The starting design was a helical minibinder of 93 residues, set with its second, third and fourth helices against a mostly helical patch of DsrF, an intracellular sulfur oxidation protein from Gammaproteobacteria. Every structure and every effect on binding described here was computed, not measured.

Target sequence: MHFVYLFTRQAYGHSLAREALDMALATAAFEQTVSLVFLNDGIYQLLTAKDAQDIDKKPHTGPINALPLYDVTNIFYLNEDRQARHINQQHLVAHASAISLPDFKNLISSADRVQSF

Starting design: GEEELKELYEEYKELIKNSPEPIGDELFREVYEVLVELAKARKDMLDDPTEENVKRYFYYRKKLKEKLKLLTPLQREYMFPMYLDIIQVVKNN

Here is the predicted structure of the unmutated complex.
């Protein structure tokens, strides 16, 4: 089966983001196909550097950086949302790939289960 | 805790027993035990990713992979929801 997990909100130390990562690891452990898509304000979770002086926008990419080690490699962000937020691609984690809106729609329509976090 | 895990064990044992493709008691117990240890190892690794905790997590990942080979696709579909419930119990304790 193919599970798609959507990250739509900024993580403020929020347990929901941890819960989504936990679910991704459990899904992969059962040898299911899992894709993570960061969109809307969720894309801020992928920032690798603290470019802003606002301490409330801390990046938390540590767990996300570990995902490929645990066979979770389908990690995407919606490129239109990156562009709308004026985020430089260089400031996002290297193992997350841009996905276009048409490809995102295809991914959602082909998934067996979609869950938002 | 342990009491909640025992309740999950008995609940899923009955569910599987009444399924189209039952799992024998011994194999079901073996899979359940691996899932509990994997859930504990997973929690420890996420909380504190030391070399030891990461190694223990991958040890039980490999054990699960071996057990999954002994199950049919339908049997795996019954076991996956049980693992998700085990994870939640372990996280809450």

The target's Phe30 lay among the binder's Leu35, Leu64, Leu68, Met79, Phe80 and Tyr83, while the target's Tyr70 met the binder's Met45, Tyr57 and Phe58. Salt bridges accompanied these hydrophobic clusters: the binder's Arg42 and Lys91 paired with the target's Asp22, and the binder's Arg61 with the target's Asp71. Each mutant was built on the best design so far, the incumbent, and compared with it.

The first mutant combined R42Q in helix 2 with K65I in helix 3. Arg42 had paired with the target's Asp22, and Lys65 had rested against the target's Glu31. Together the edits were predicted to improve binding, and both were kept. Gln42 hydrogen-bonded to the backbone and side chain of Asp22 and touched the target's Leu25, while Ile65 stayed against Glu31. The shorter, neutral amide may have fitted this helix better than arginine, though neither edit was tested alone.

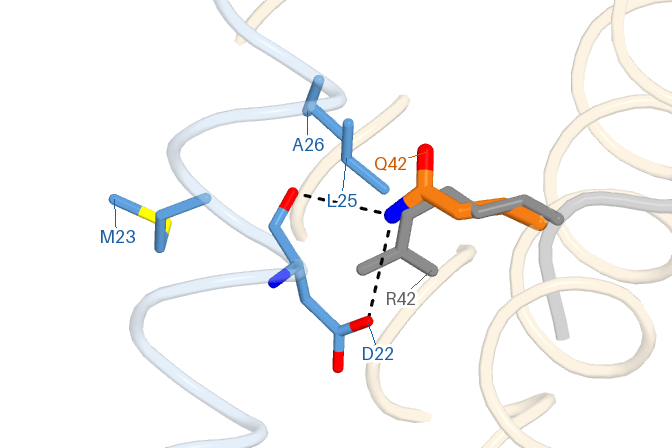
R42Q, with the old side chain in gray, the new one in orange, and the target's Asp22, Met23, Leu25 and Ala26 in blue. In every panel, a dashed line is a polar contact in that particular model; the text counts only contacts that most of the models share.

Next came L46A and F80Y. Leu46 in helix 2 had covered the target's Arg18 and Leu25, and Phe80 in helix 4 its Ala26, Thr27 and Phe30. The predicted effect was negative. Tyr80 preserved that packing and added hydrogen bonds to the target's Tyr5 and Thr27, but Ala46 only grazed the surface. The new polar bonds perhaps could not repay the loss of leucine's hydrophobic contact.

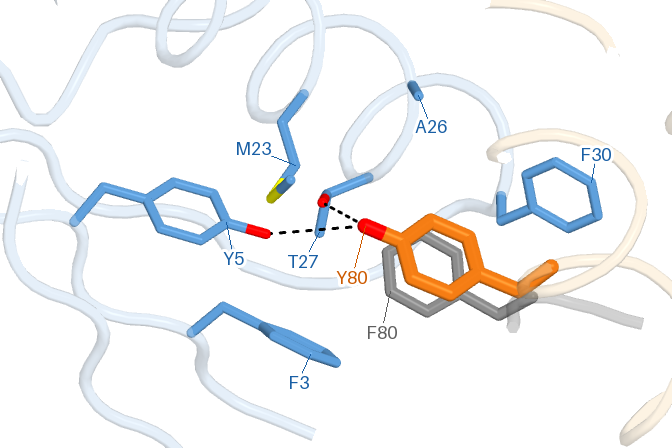
F80Y among the target's Tyr5, Ala26, Thr27 and Phe30.

M45W replaced the helix 2 methionine that lay against the target's Tyr70. This edit was predicted to diminish binding. Tryptophan reached the target's Leu25 as well as Tyr70, but the binder's Ile65 and Ile87 lost touch with the target's Glu31 and Asp22, respectively. The bulky ring may have disturbed the fit elsewhere.

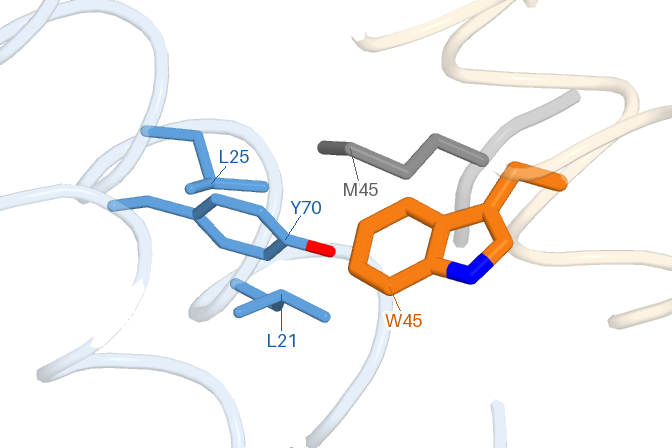
M45W beside the target's Leu21, Leu25 and Tyr70.

K43E and L64F changed a helix 2 lysine whose backbone hydrogen-bonded to the target's Arg18, and a helix 3 leucine touching the target's Phe30. Predicted binding was about the same, so the incumbent stayed. Glu43 gained a salt bridge with Arg18 but sat close to the target's negatively charged Asp22. Phe64 met Phe30, while the binder's Leu35 and Leu68 lost contact with it. Gains and losses plausibly cancelled.

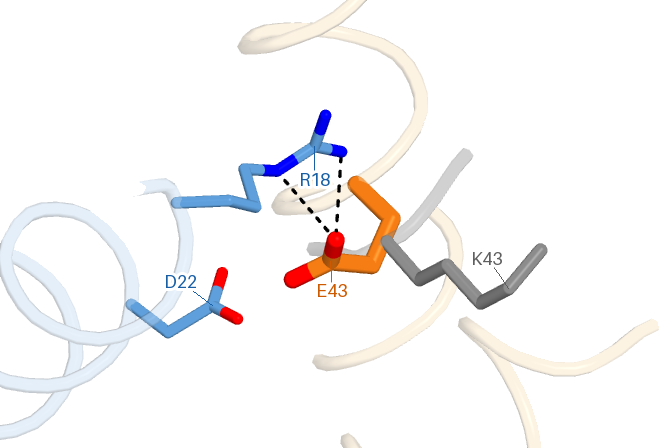
K43E near the target's Arg18 and Asp22.

L68F put an aromatic ring in place of another helix 3 leucine bordering the target's Phe30. The predicted effect was neutral, and the edit was not kept. Phe68 touched the same residue and no other contacts changed, suggesting that there was room for a ring but little use for one.

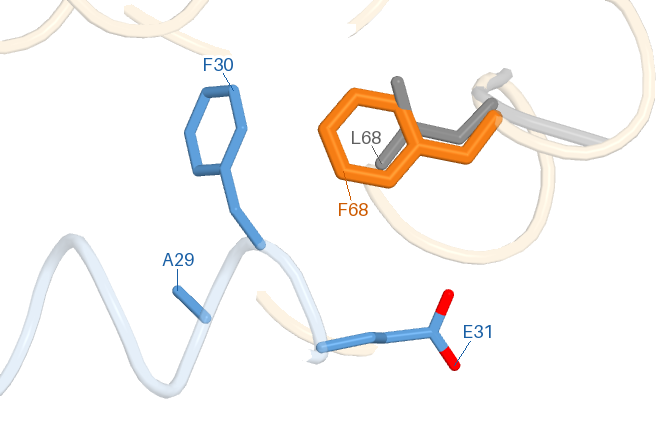
L68F alongside the target's Ala29, Phe30 and Glu31.

Q42R and M45A altered the glutamine bonded to the target's Asp22 and the methionine against its Tyr70. The pair was predicted to impair binding. The binder shifted, with Arg42 forming salt bridges to the target's Glu19 and Asp22, and Ala45 no longer reaching Tyr70. The binder's Leu46 left the target's Leu25, and the binder's Asp47 lost a salt bridge to the target's Arg18. The new charge pairs apparently did not make up for what helix 2 gave away.

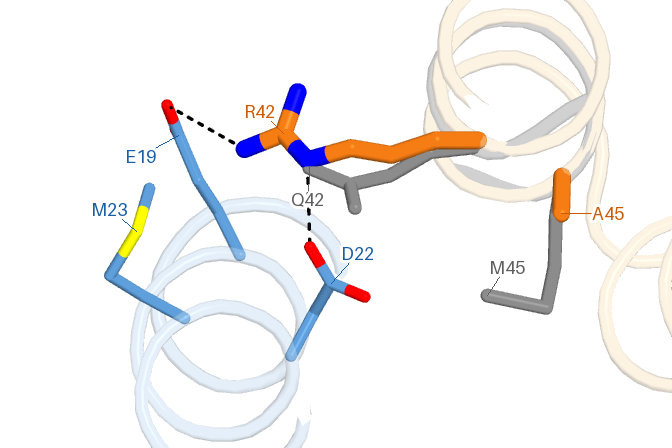
Q42R and M45A with the target's Glu19, Asp22 and Met23, the old binder overlaid on the new pose.

L35I and F80I introduced isoleucine at two positions touching the target's Phe30, with Phe80 also covering the target's Ala26 and Thr27. This mutant was predicted to diminish binding. Both isoleucines still met Phe30, but Ile80 traded Ala26 and Thr27 for the target's Gln32. A compact, branched side chain probably could not span the surface as a flat ring had, although L35I may have contributed.

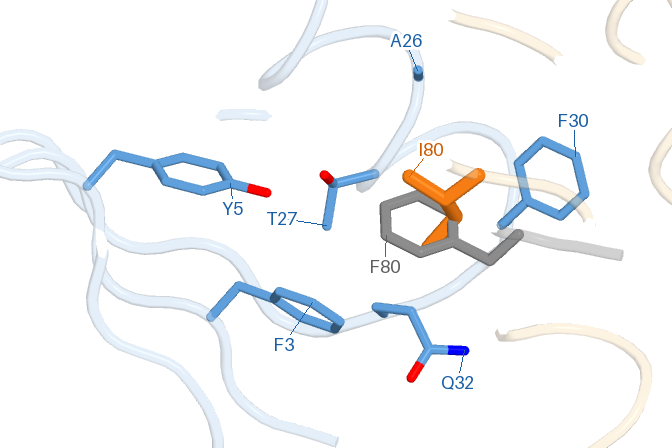
F80I with the target's Ala26, Thr27, Phe30 and Gln32.

Q42F and L68Y placed aromatics where Gln42 had contacted the target's Asp22 and Leu25, and where Leu68 had met its Phe30. The predicted effect was strongly negative. No reliable bound arrangement emerged, so there were no new contacts to interpret. Phenylalanine's ring cannot replace an amide's hydrogen bonds, which is one possible cause. Since a ring had been tolerated at position 68, any trouble there would more likely have come from the hydroxyl.

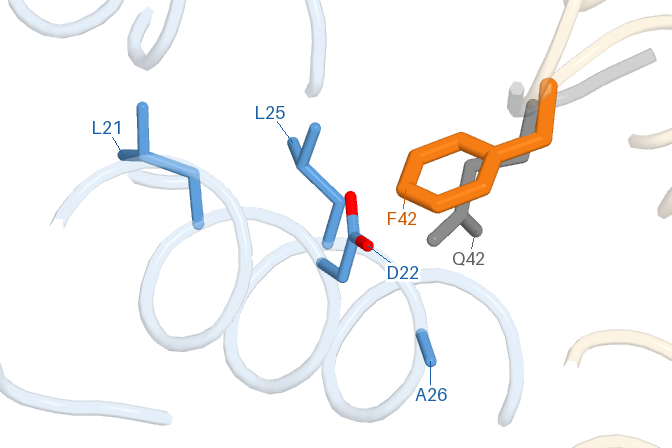
Q42F beside the target's Leu21, Asp22, Leu25 and Ala26.

R61T was paired with L84V. Arg61 in helix 3 had hydrogen-bonded to the target's backbone at Ala28 and Tyr70, lain against its Ala29 and formed a salt bridge with its Asp71. Leu84 in helix 4 had touched the target's Met23. The edits were predicted to impair binding severely, and the binder could not be placed with confidence. Threonine has neither the reach nor the charge to maintain arginine's network, making it the likelier cause, but the smaller valine could also have mattered.

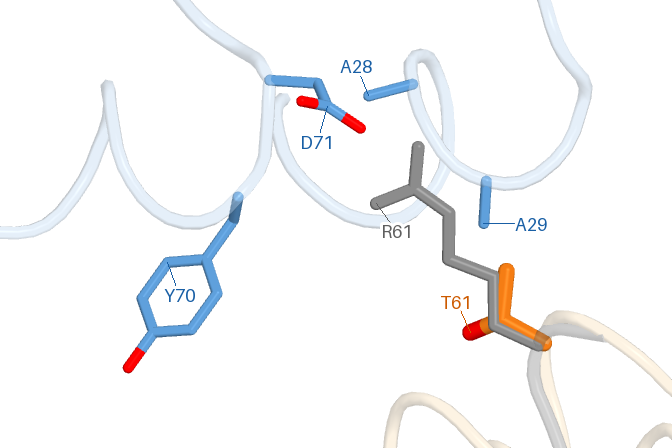
R61T overlaid on the earlier design's pose, with the target's Ala28, Ala29, Tyr70 and Asp71.

L5F and L15I changed two leucines in helix 1, neither in consistent contact with the target. The mutant was predicted to boost binding and became the incumbent. The new side chains made no lasting target contacts either. Elsewhere, the binder's Tyr57 and Leu64 picked up the target's Tyr70 and Ala29, respectively, while the binder's Ile65 eased away from the target's Glu31. Repacking within the binder might have adjusted helix 3, but the contacts offered no direct explanation.

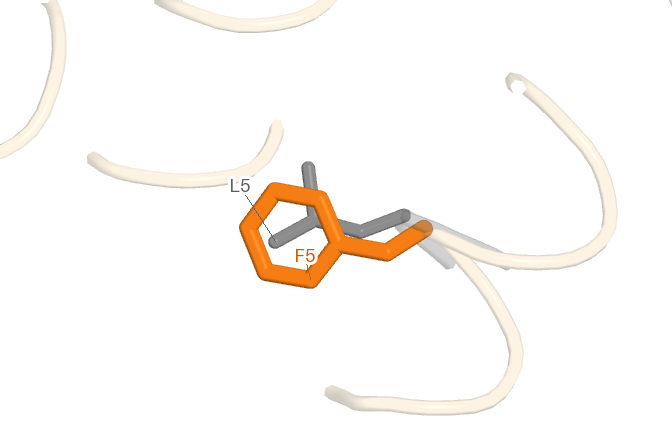
L5F, with no target residue near enough to be drawn.

Y57L exchanged a helix 3 tyrosine that leaned on the target's Tyr70. Its predicted effect was negative. Leucine still touched Tyr70, while the binder's Phe80 lost a contact with the target's Phe3. The broader aromatic side chain may have seated the binder better.

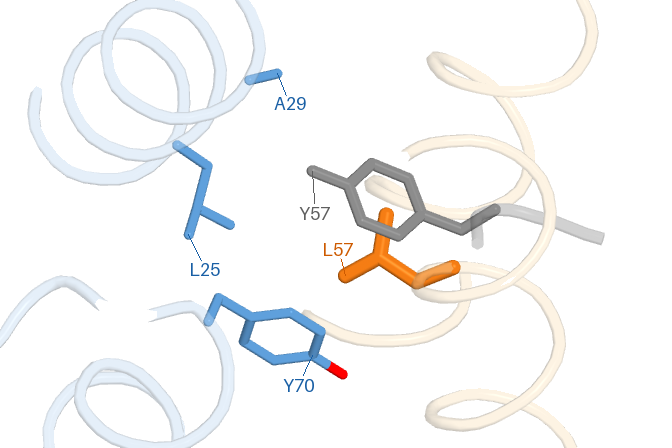
Y57L near the target's Leu25, Ala29 and Tyr70.

L64Y and I65R changed neighbours in helix 3. Leu64 had rested on the target's Ala29 and Phe30, and Ile65 had just brushed its Glu31. The combination was predicted to diminish binding sharply. Arg65 met Glu31 and hydrogen-bonded to the target's backbone at Ala28 and Ala29, but Tyr64 retained only Phe30, which the binder's Leu68 no longer touched. Crowding, or the cost of burying polar groups beside a hydrophobic cluster, may have outweighed the new bonds.

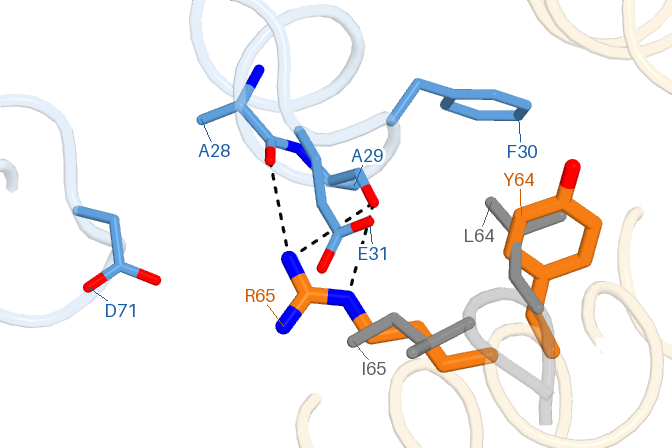
L64Y and I65R with the target's Ala28, Ala29, Phe30 and Glu31.

F58L removed a helix 3 ring that contacted the target's Tyr70. Binding was predicted to remain essentially unchanged, and the incumbent kept Phe58. Leucine maintained the contact, and the binder's Arg61 added packing against the target's Ala28. A hydrophobic side chain seemed sufficient here, aromatic or not.

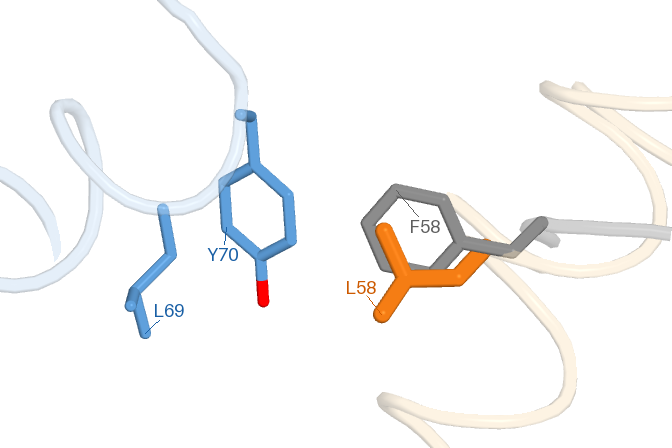
F58L beside the target's Leu69 and Tyr70.

Q42R then appeared with F58N, replacing the glutamine at the target's Asp22 and Leu25 and the phenylalanine at its Tyr70. The predicted effect was large and negative. Asn58 made no stable target contact, and the binder shifted as Arg42 again paired with the target's Glu19 and Asp22. The binder's Met45, Leu46 and Asp47 all lost contacts. Similar changes in both Q42R mutants suggested that arginine drew helix 2 out of place, with the small, polar Asn58 perhaps adding to the cost.

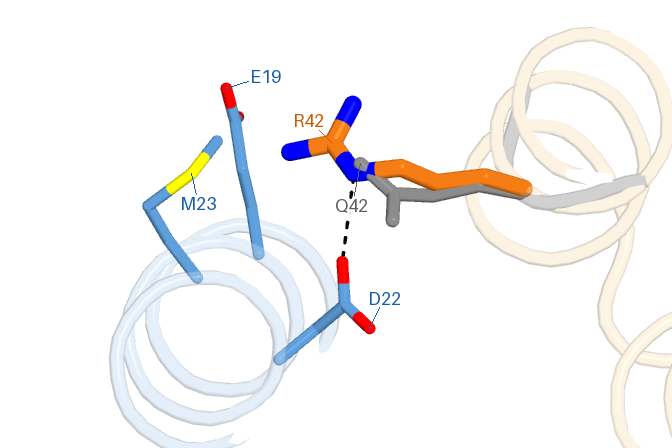
Q42R with the target's Glu19, Asp22 and Met23, the old binder superimposed on the new pose.

L64I swapped the leucine against the target's Ala29 and Phe30 for its isomer. It was predicted to impair binding. Ile64 lost Phe30 and scarcely reached Ala29. Isoleucine branches closer to the backbone, which probably left its bulk in the wrong place to meet the target's ring.

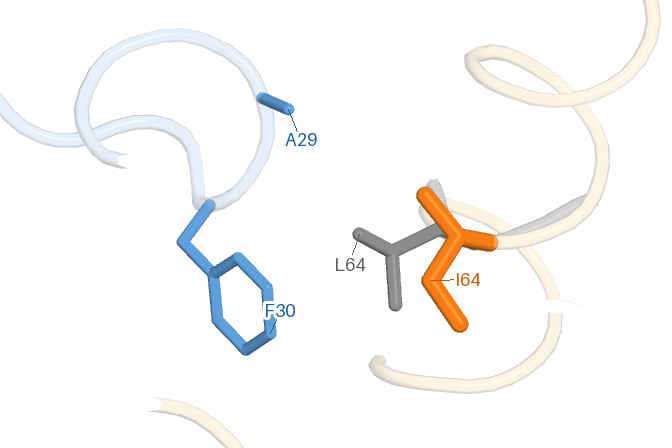
L64I next to the target's Ala29 and Phe30.

D47E and R61I altered two salt-bridging residues: Asp47 had paired with the target's Arg18, and Arg61 had held the target's Asp71 and nearby backbone. These edits were predicted to diminish binding greatly, leaving no trustworthy model of the complex. Glutamate conserved the charge at position 47, whereas isoleucine could make none of arginine's polar side-chain contacts, so suspicion fell mainly on R61I.

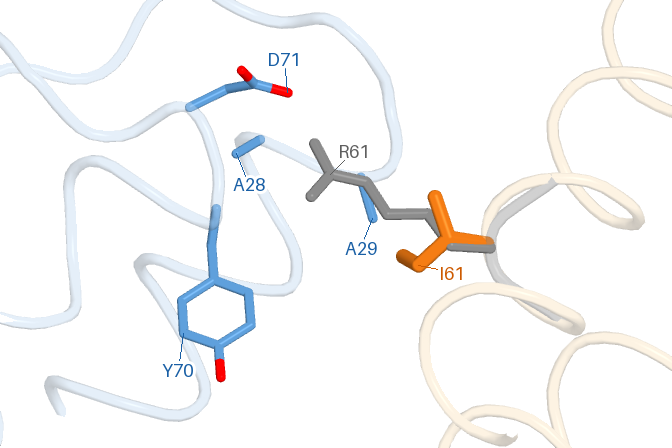
R61I placed on the earlier design's pose, with the target's Ala28, Ala29, Tyr70 and Asp71.

M45I and R61W replaced the methionine against the target's Tyr70 and the arginine linking its Ala28, Ala29, Tyr70 and Asp71. The predicted effect was strongly negative, and the binder's position was too uncertain to yield contacts. Small polar, branched and aromatic replacements for Arg61 had now all accompanied this result. Each came with a second edit, but the pattern suggested a need for arginine's charge and hydrogen bonds.

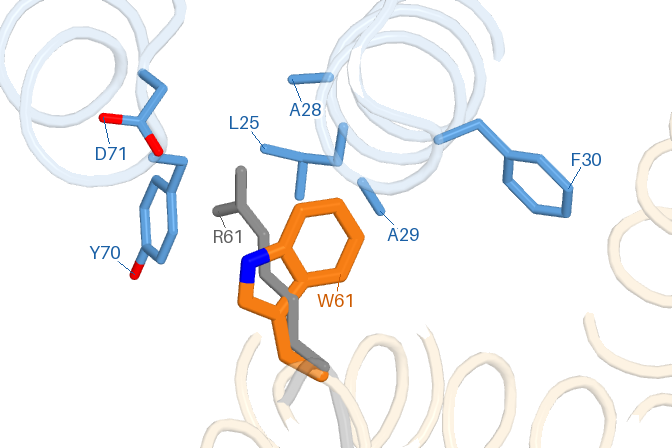
R61W superimposed on the earlier design's pose, near the target's Ala28, Ala29, Tyr70 and Asp71.

M45I was also tried alone, changing only the methionine that touched the target's Tyr70. It was predicted to improve binding and was kept. Ile45 held on to Tyr70, the binder's Leu46 gained the target's Leu21, and the binder's Ile65 regained the target's Glu31, although the binder's Leu64 lost the target's Ala29. A compact, medium-sized hydrophobe may have let helix 2 settle more snugly. The result also pointed to R61W as the damaging edit in the previous mutant.

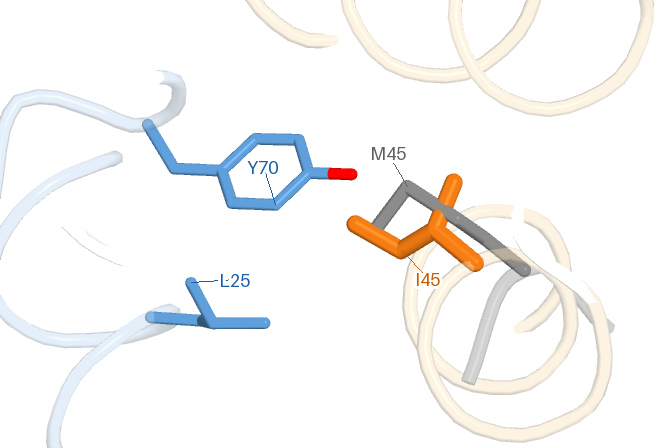
M45I beside the target's Leu25 and Tyr70.

That mutant was the best design overall. It carried L5F, L15I, R42Q, M45I and K65I, which together were predicted to improve binding greatly over the start, and its interface was modelled with confidence.

Final design: GEEEFKELYEEYKEIIKNSPEPIGDELFREVYEVLVELAKAQKDILDDPTEENVKRYFYYRKKLIEKLKLLTPLQREYMFPMYLDIIQVVKNN

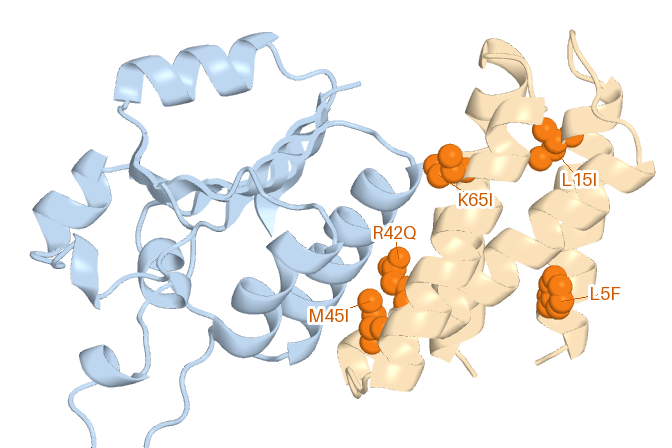
The final complex, with the target in pale blue, the binder in pale orange, and the side chains that differ from the start as orange spheres.

The predictions favored a binder that fitted hydrophobic side chains closely around two target rings. The target's Phe30 was enclosed by the binder's Leu35, Leu64, Leu68, Met79, Phe80 and Tyr83, with leucine preferred over isoleucine at 64, phenylalanine apparently suited to 80, and nothing gained from a ring at 68. The target's Tyr70 was best served by isoleucine at binder position 45, tyrosine at 57, and either phenylalanine or leucine at 58.

Among polar contacts, the predictions favored Arg61 on the binder to engage the target's Asp71 and nearby backbone, and a neutral Gln42 against the target's backbone at Asp22. The best design also retained Leu46 over the target's Leu21 and Leu25, along with salt bridges from its own Asp47 and Lys91 to the target's Arg18 and Asp22. The changes to avoid, several of them seen only in paired edits, were replacing Arg61, putting arginine or phenylalanine at 42, using tryptophan at 45, cutting 45 or 46 down to alanine, and bringing polar groups into positions 58, 64 and 65. Added hydrogen bonds and salt bridges generally did not improve predicted binding when hydrophobic packing was lost along the way.